# Nanobody edits against holo-ACP synthase

The target was holo-ACP synthase from Pseudomonas aeruginosa.

Target sequence: MPESIIKGHGLDIVDVDEFATLFSGEKITFLSRYFTEKELSATPNDQRRFSRLAGRFAAKEATLKALMTAWGDGVSFTDVEILNHSTGAPWVRLHRKLDALAKDKGISEFHISISHTEKLAVASSIAISAS

Starting nanobody, numbered sequentially like the target: QVQLQESGGGLVQAGDSLRLSCTTSGSIYRILEVGWFRQAPGEEREFGASILRDGRTEYADSVKGRFTISRDNAKNTVYLQMNSLKAEDTAVYYCAAAALTRNPKGGGYNYWGQGTQVTVSS

In silico complex, binder last:
């Protein structure tokens, strides 16, 4: 049987109303700073858009915590891309320097989970090595 | 609560340099961006420069190439290095933060410092 080793775990919580208020301001558009075009186009522009985006934001933060690294120095929010399988289940694509860092740590995949109420979005990310 | 304190303003000659500092404190919240804005008398407050949580920077066209924003996370301080200053750079300079906080005051930059005066004479 293949053996997987947990290399790290991250958790993050985002208040949905705070997120929506900050990112819906008319004077400054923040969305493209934190999300890829693919992430934004995959999120329907309806009443639940910001709760879904808050969940993805939490997943980006959780994934960085699972890698035990920090934003900056060539690692940006768009280097952690949160996508969906056809089943709707979320998964993580890493880019650029962050992808290389994960490989150097022996990490081959992430298991992520995103859940939310009307008020809170929570994400968990588990970094896993393949045996 | 995020608290912002500017320092480093003053009177300088055209062509001089000046470095402004913005120290953030008291935060149990998540700061996403820190920016510098300026307001000349009788004018609207205008964006100058910003630095994101992930280190990316943005500049208004009017200061691009002359101003540099940077951050020292150990000191919770964001700097604005202003080079080749011109008389039209005379303004009150405000540090501002876009932060995830309980009971936000609206979108965008929701916390502001008191401002520091920069005066550039010829």
């Amino acid at each position: 049987m293949p053996e997987s080793i947990i290399k790290g775990h991250g958790l993050d919580i985002v208040d949905v109303d705070e997120f929506a208020t900050l990112f819906s301001g008319e004077k400054i558009t923040f969305l493209s700073r934190y999300f890829t075009e693919k992430e934004l186009s995959a999120t329907p522009n309806d009443q639940r858009r910001f709760s879904r985006l808050a969940g993805r934001f939490a997943a980006k933060e959780a994934t960085l915590k699972a890698l035990m690294t920090a934003w900056g120095d060539g690692v940006s929010f768009t280097d952690v891309e949160i996508l969906n399988h056809s089943t709707g289940a979320p998964w993580v694509r890493l880019h650029r320097k962050l992808d290389a860092l994960a490989k150097d740590k022996g990490i081959s995949e992430f298991h992520i989970s995103i859940s939310h109420t009307e008020k809170l979005a929570v994400a968990s990310s588990i970094a896993i090595s393949a045996s | 609560q995020v608290q912002l304190q500017e320092s480093g303003g003053g009177l300088v000659q055209a062509g001089d340099s000046l470095r402004l500092s913005c120290t953030t404190s008291g935060s149990i919240y998540r700061i996403l961006e820190v920016g510098w804005f300026r307001q000349a008398p009788g004018e609207e407050r205008e964006f100058g420069a910003s630095i994101l949580r992930d280190g990316r920077t943005e500049y208004a066209d009017s200061v691009k190439g002359r101003f540099t924003i940077s951050r020292d996370n150990a000191k919770n301080t964001v700097y604005l290095q202003m080079n080749s200053l011109k008389a039209e750079d005379t303004a009150v300079y405000y540090c501002a933060a876009a932060a995830l906080t309980r009971n936000p005051k609206g979108g965008g930059y929701n916390y502001w410092g008191q401002g520091t005066q920069v005066t550039v004479s010829s």

Nothing was measured in the lab: all structures were computed, and each effect was judged from a model's rating of the predicted interface.

## CDR2 and the neighbouring loops

The first mutant, S50D with L52I, outperformed the starting design in silico and became the incumbent. In CDR2, Ser50 had only grazed the target's Arg33, whereas Asp50 formed a salt bridge with it. Ile52 kept leucine's packing on Arg33 and added the target's Tyr34. Either gain could have helped.

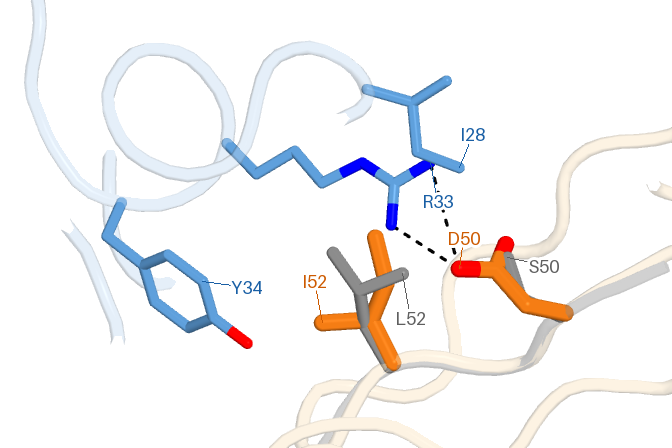
L52I and S50D beside the target's Ile28, Arg33 and Tyr34, with old side chains gray, new ones orange and target residues blue. Only one of the repeated predictions is pictured each time, with dashes for its possible hydrogen bonds; the text goes by what most predictions agree on, which may be fewer bonds.

R30E, G55N and G107M together ranked far lower. CDR1's Arg30 had formed salt bridges with the target's Asp12 and Glu61, hydrogen-bonded to the Ile13 backbone and packed on Phe57. Glu30 made no steady contact, plausibly repelled by those acids. Asn55 and Met107 gained packing on the target's Gly72 and Thr21, respectively, without rescuing the mutant.

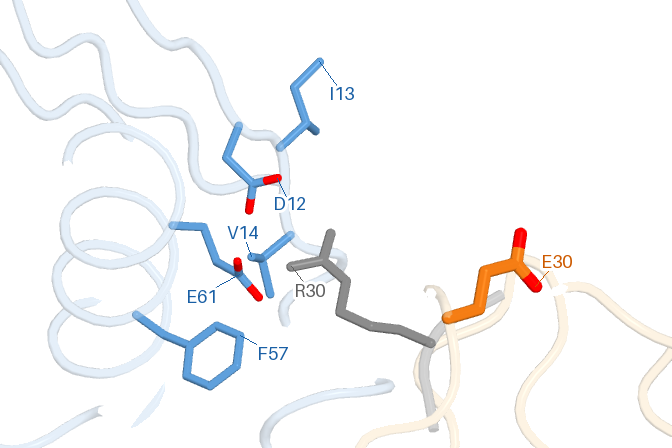
R30E with the target's Asp12, Ile13, Phe57 and Glu61.

With I52Y and A99T, the modelled interface deteriorated sharply, and the nanobody could not be placed reliably. A tyrosine may have been too bulky for Ile52's place against the target's Arg33 and Tyr34, though the branched threonine in CDR3, near the target's Leu22, could also have interfered.

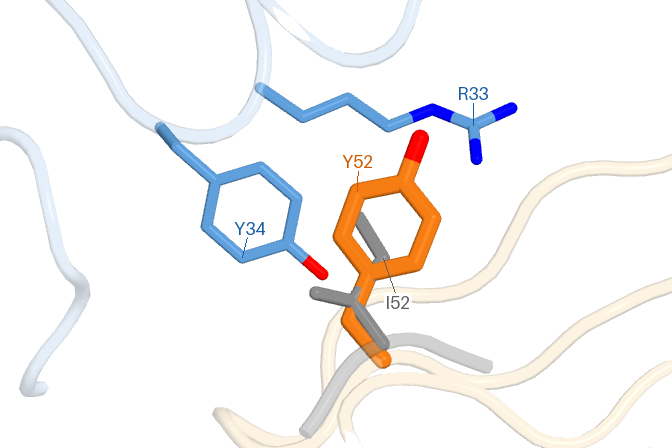
I52Y with the target's Arg33 and Tyr34.

R56S, G107V and Y109A came out ahead in the prediction, and all three were carried forward. Ser56 hydrogen-bonded to the target's Arg33 through both backbone and side chain, removing a positive charge from that arginine's vicinity. In CDR3, Ala109 gave up tyrosine's packing on the target's Phe30, and Val107 made no steady contact. The pose shifted, so no single edit could be credited.

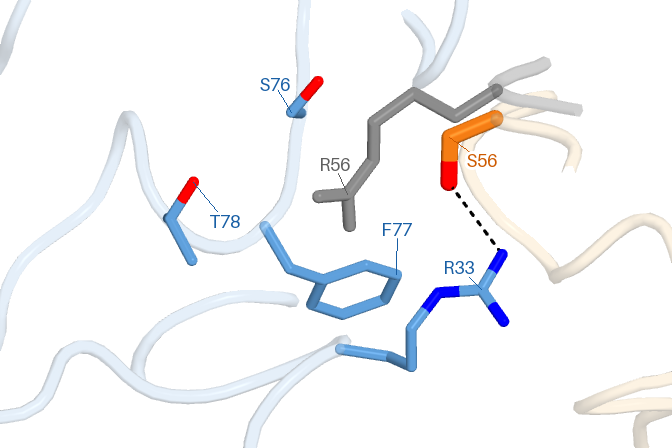
R56S with the target's Arg33, Ser76, Phe77 and Thr78.

The mutant carrying R53W and A98Y was far inferior by the score. CDR2's Arg53 had packed on the target's Tyr34, Trp71 and Phe77 while forming a salt bridge with Glu61. Trp53 lost Glu61 and Trp71, while Tyr98 packed on the target's Leu22 as alanine had. The nanobody docked differently, perhaps to accommodate the added rings.

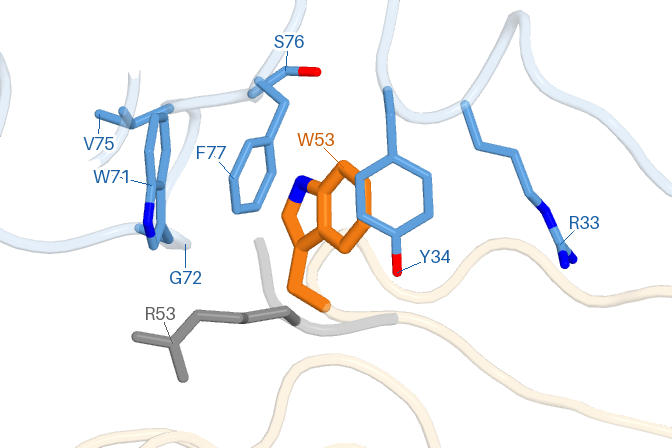
R53W with the target's Arg33, Tyr34, Trp71 and Phe77.

I52L with A99T underperformed the incumbent in silico. Leu52 packed on the target's Arg33 and Tyr34 just as isoleucine had, and Thr99 only brushed Glu18 and Leu22, so these contacts did not explain the decline. A99T had now appeared in two lower-ranked mutants, but never alone.

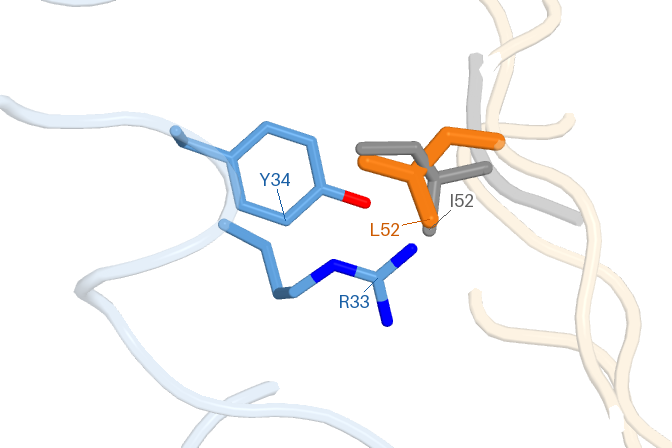
I52L with the target's Arg33 and Tyr34.

## Around the target's Trp71 and Phe77

R53L, A98G and L100S came out far behind, in a different pose. Leu53 kept the packing on the target's Tyr34, Trp71 and Phe77 but could not pair with Glu61. In CDR3, Gly98 largely withdrew from the target's Leu22, and Ser100 lost leucine's packing on Glu18 and Leu22. Stripping nonpolar surface from that helix probably contributed.

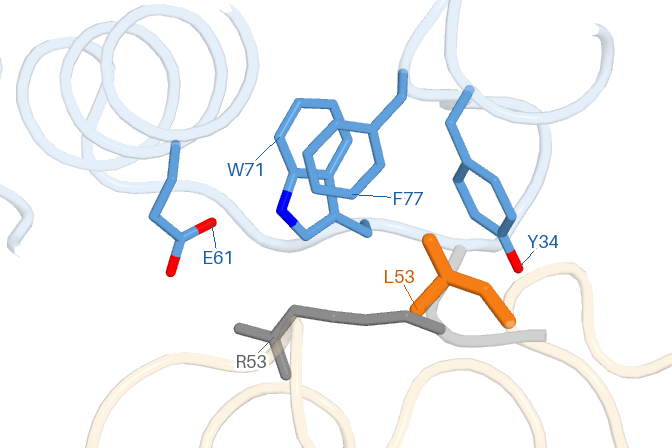
R53L with the target's Tyr34, Glu61, Trp71 and Phe77.

Paired with N110D, R53L again ranked far lower. Leu53 retained the target's Trp71 and Phe77 but lost Tyr34 and Glu61. CDR3's Asn110 had packed on the target's Ile28, whereas Asp110 merely skimmed Lys27. The decline recurred with the binder's Ala98 and Leu100 intact, adding to the suspicion of Leu53.

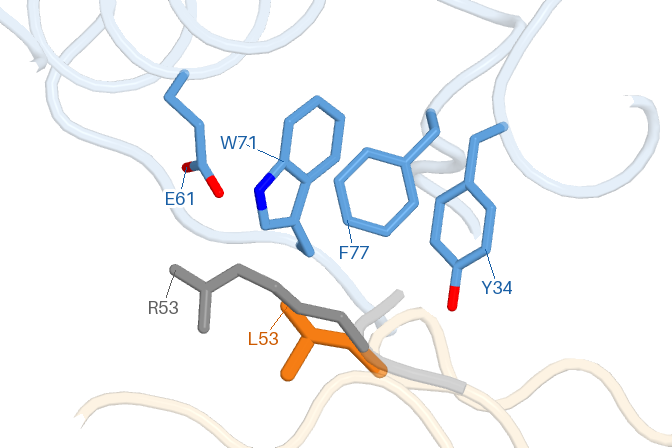
R53L beside the target's Tyr34, Glu61, Trp71 and Phe77.

The modelled interface deteriorated greatly with R53Y and G106F. Tyr53 lay against the target's Tyr34, Ser76 and Phe77, without Glu61 or Trp71, and Phe106 in CDR3 found no lasting partner. The pose shifted and the binder's Glu33 and Phe37 left the target's Ile28, suggesting that aromatic bulk had unsettled the fit.

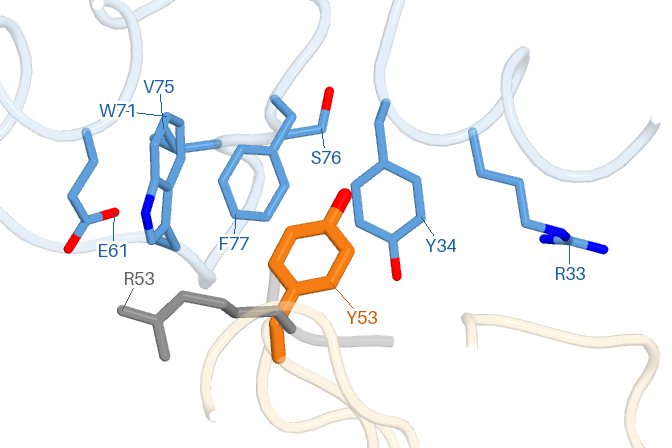
R53Y with the target's Tyr34, Glu61, Trp71, Ser76 and Phe77.

## CDR1 and the target's Phe57 and Glu61

L32H with S56I was much inferior by the score. CDR1's Leu32 had nestled among the target's Leu22, Phe23, Tyr34 and Phe57. His32 kept the backbone hydrogen bond to Tyr34 but packed only on Phe57, as might be expected of a polar ring in a greasy site. Ile56 also lost serine's hydrogen bonds to the target's Arg33.

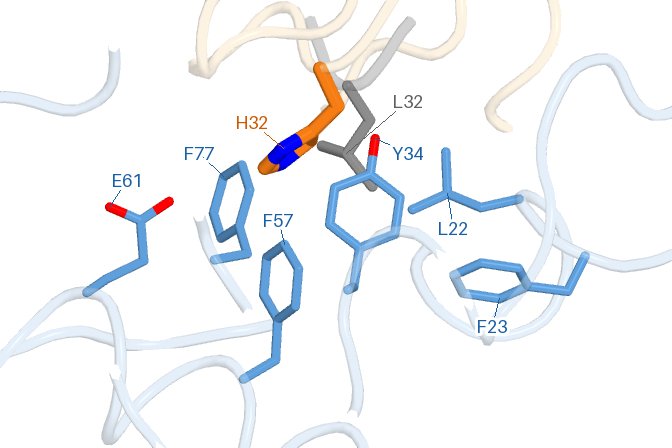
L32H with the target's Leu22, Phe23, Tyr34 and Phe57.

Y29R and L32Y underperformed by a wide margin in silico. Position 29 made only glancing contact with either side chain. Tyr32 kept most of leucine's partners but lost the target's Phe23, while the binder's Leu100 came off the target's Leu22. The larger ring may have crowded this shared hydrophobic patch.

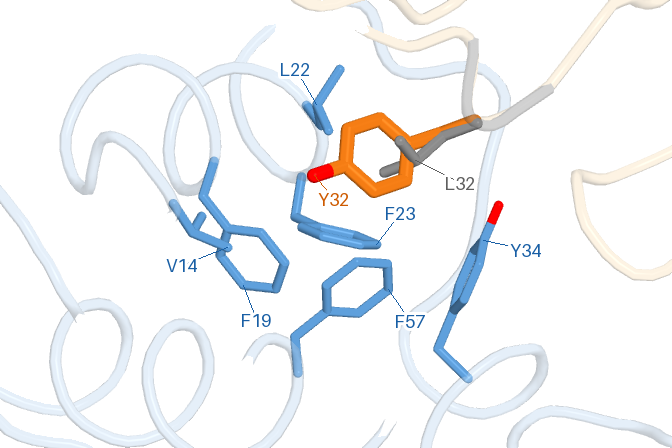
L32Y with the target's Leu22, Phe23, Tyr34 and Phe57.

R30K with A98P fell far behind in the prediction, and the pose shifted. Although still positive, Lys30 held neither of the salt bridges to the target's Asp12 and Glu61, suggesting that arginine's reach and forked head mattered beyond its charge. Pro98 still packed on the target's Leu22 but may have constrained CDR3.

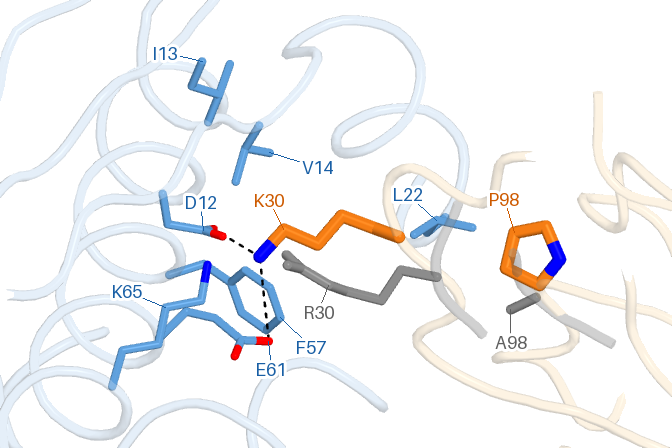
R30K and A98P with the target's Asp12, Leu22, Phe57 and Glu61.

## CDR2 between the target's Arg33 and Phe77

The mutant with R53K and A99G ranked much lower. Lys53 preserved the salt bridge to the target's Glu61 and the packing on Trp71 and Phe77, but lost Tyr34. Gly99 made only faint contact and may have loosened CDR3. Keeping that salt bridge was evidently not enough.

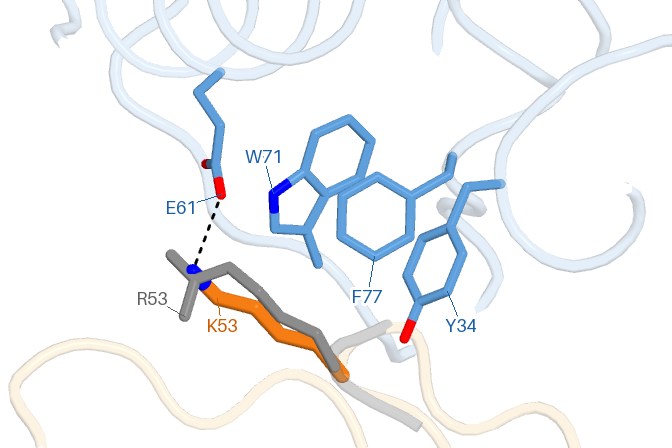
R53K with the target's Tyr34, Glu61, Trp71 and Phe77.

With D50Q and R53D, the modelled interface improved, and this mutant became the incumbent. Gln50 exchanged its predecessor's salt bridge for hydrogen bonds to the target's Arg33 and the Ile28 backbone. Asp53 gave up the target's Glu61, Tyr34 and Trp71, kept Phe77 and made a backbone-to-backbone hydrogen bond with Gly72.

Nearby, the binder's Tyr29 gained a hydrogen bond to the target's Lys65, Arg30 packed on Trp71 but left Asp12, and Leu32 reached Phe77. The binder's Arg102 now paired with Asp12. A short polar residue at 53 may have allowed this rearrangement, though Gln50's share could not be separated. Arg53 was therefore replaceable, at least alongside D50Q.

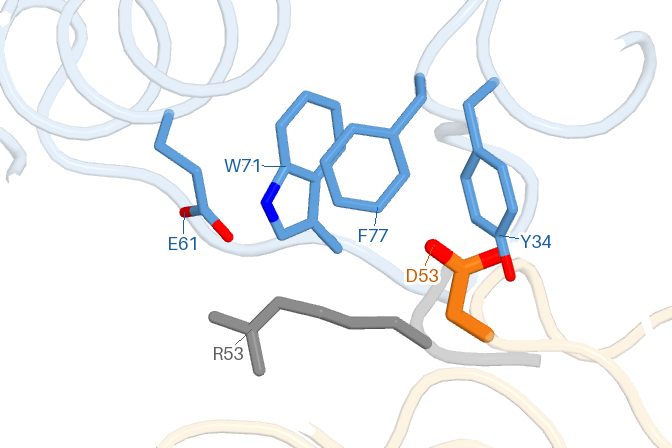
R53D with the target's Tyr34, Glu61, Trp71 and Phe77.

D53L, E58D and R102L were far inferior by the score, and no dependable pose emerged. The edits replaced Asp53 beside the target's Gly72 and Phe77, shortened the acid that paired with its Arg33, and removed the charge facing its Asp12. Any of these could have been responsible.

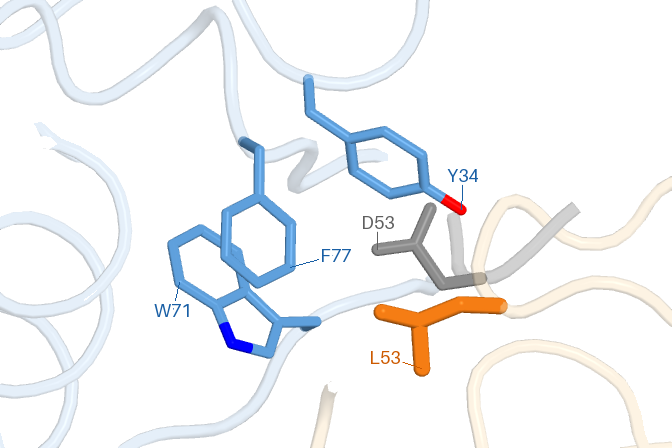
D53L with the target's Tyr34, Trp71 and Phe77.

## CDR3 along the target's Glu18 and Leu22

R102L with A109Y came out far behind, leaving the docking uncertain. Arg102 had formed a salt bridge with the target's Asp12 and hydrogen-bonded to the Ile13 backbone, neither of which a leucine side chain could do. Ala109 by now packed on the target's Glu18 and Leu22, so the tyrosine tolerated in the starting design may no longer have fitted.

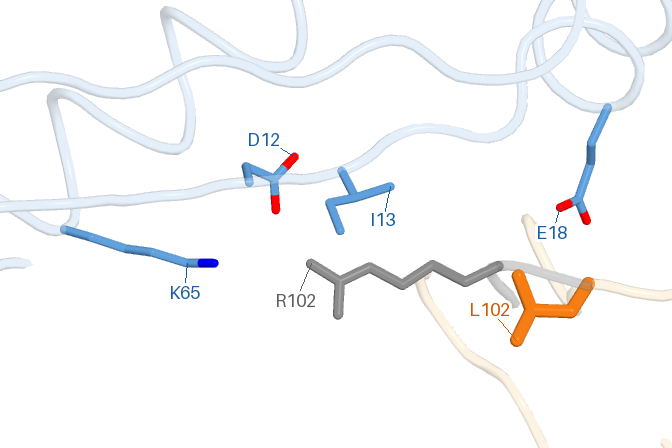
R102L with the target's Asp12, Ile13, Glu18 and Lys65.

E58D with L100E heavily underperformed in silico, also without a trustworthy pose. Leu100 had packed on the target's Glu18, Leu22 and Phe57, and glutamate would put a charge against nonpolar residues and beside another acid. The shorter Asp58 may also have struggled to reach the target's Arg33.

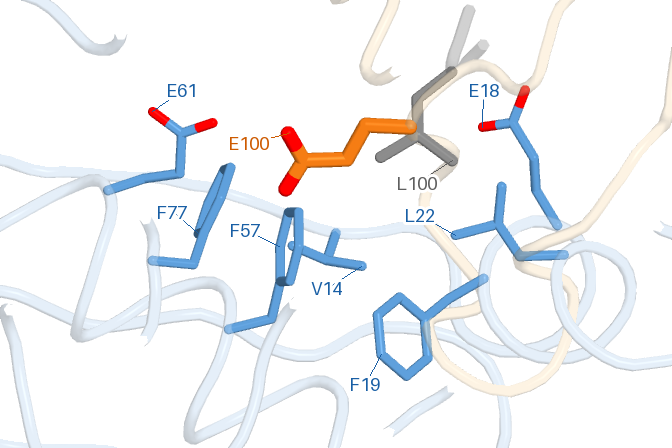
L100E, laid onto the incumbent's pose, with the target's Glu18, Leu22, Phe57 and Glu61.

## What the target wants

The best design was the D50Q and R53D mutant, which differed from the start by S50Q, L52I, R53D, R56S, G107V and Y109A. It ranked far higher than the start, with a confidently predicted interface.

Final sequence: QVQLQESGGGLVQAGDSLRLSCTTSGSIYRILEVGWFRQAPGEEREFGAQIIDDGSTEYADSVKGRFTISRDNAKNTVYLQMNSLKAEDTAVYYCAAAALTRNPKGVGANYWGQGTQVTVSS

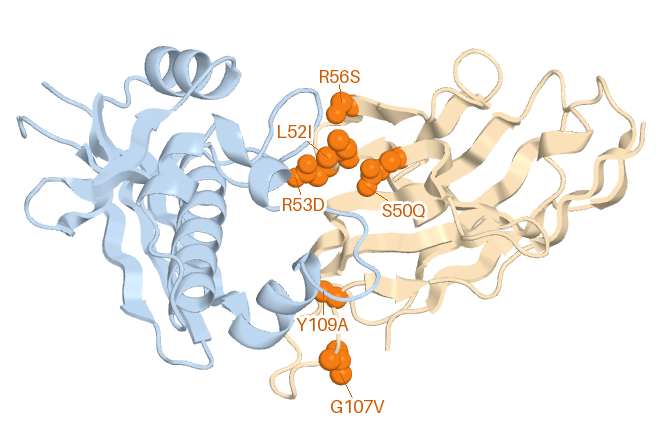
The whole final complex, with the target pale blue, the binder pale orange and side chains that differ from the start as orange spheres.

Since edits always came in groups, preferences at single positions remained inferences. The predictions favored arginines at binder positions 30 and 102, facing the target's Glu61 and Asp12, and leucines at 32 and 100 against its Leu22 and Phe57. Around the target's Arg33, they favored the binder's Glu33 and Glu58 for salt bridges, Gln50 for hydrogen bonding and Ile52 for packing.

They also favored small residues at binder positions 56 and 109, and Asp53, together with Gln50, beside the target's Gly72 and Phe77. The binder's Phe37, Ala96, Ala98 and Trp112 covered the target's Ile28 in the final model.

The predictions argued against rings at binder positions 32, 52 and 53, leucine or lysine at 53, polar residues at 100, shortening Glu58, and replacing Arg30 or Arg102, even with lysine in the case of Arg30.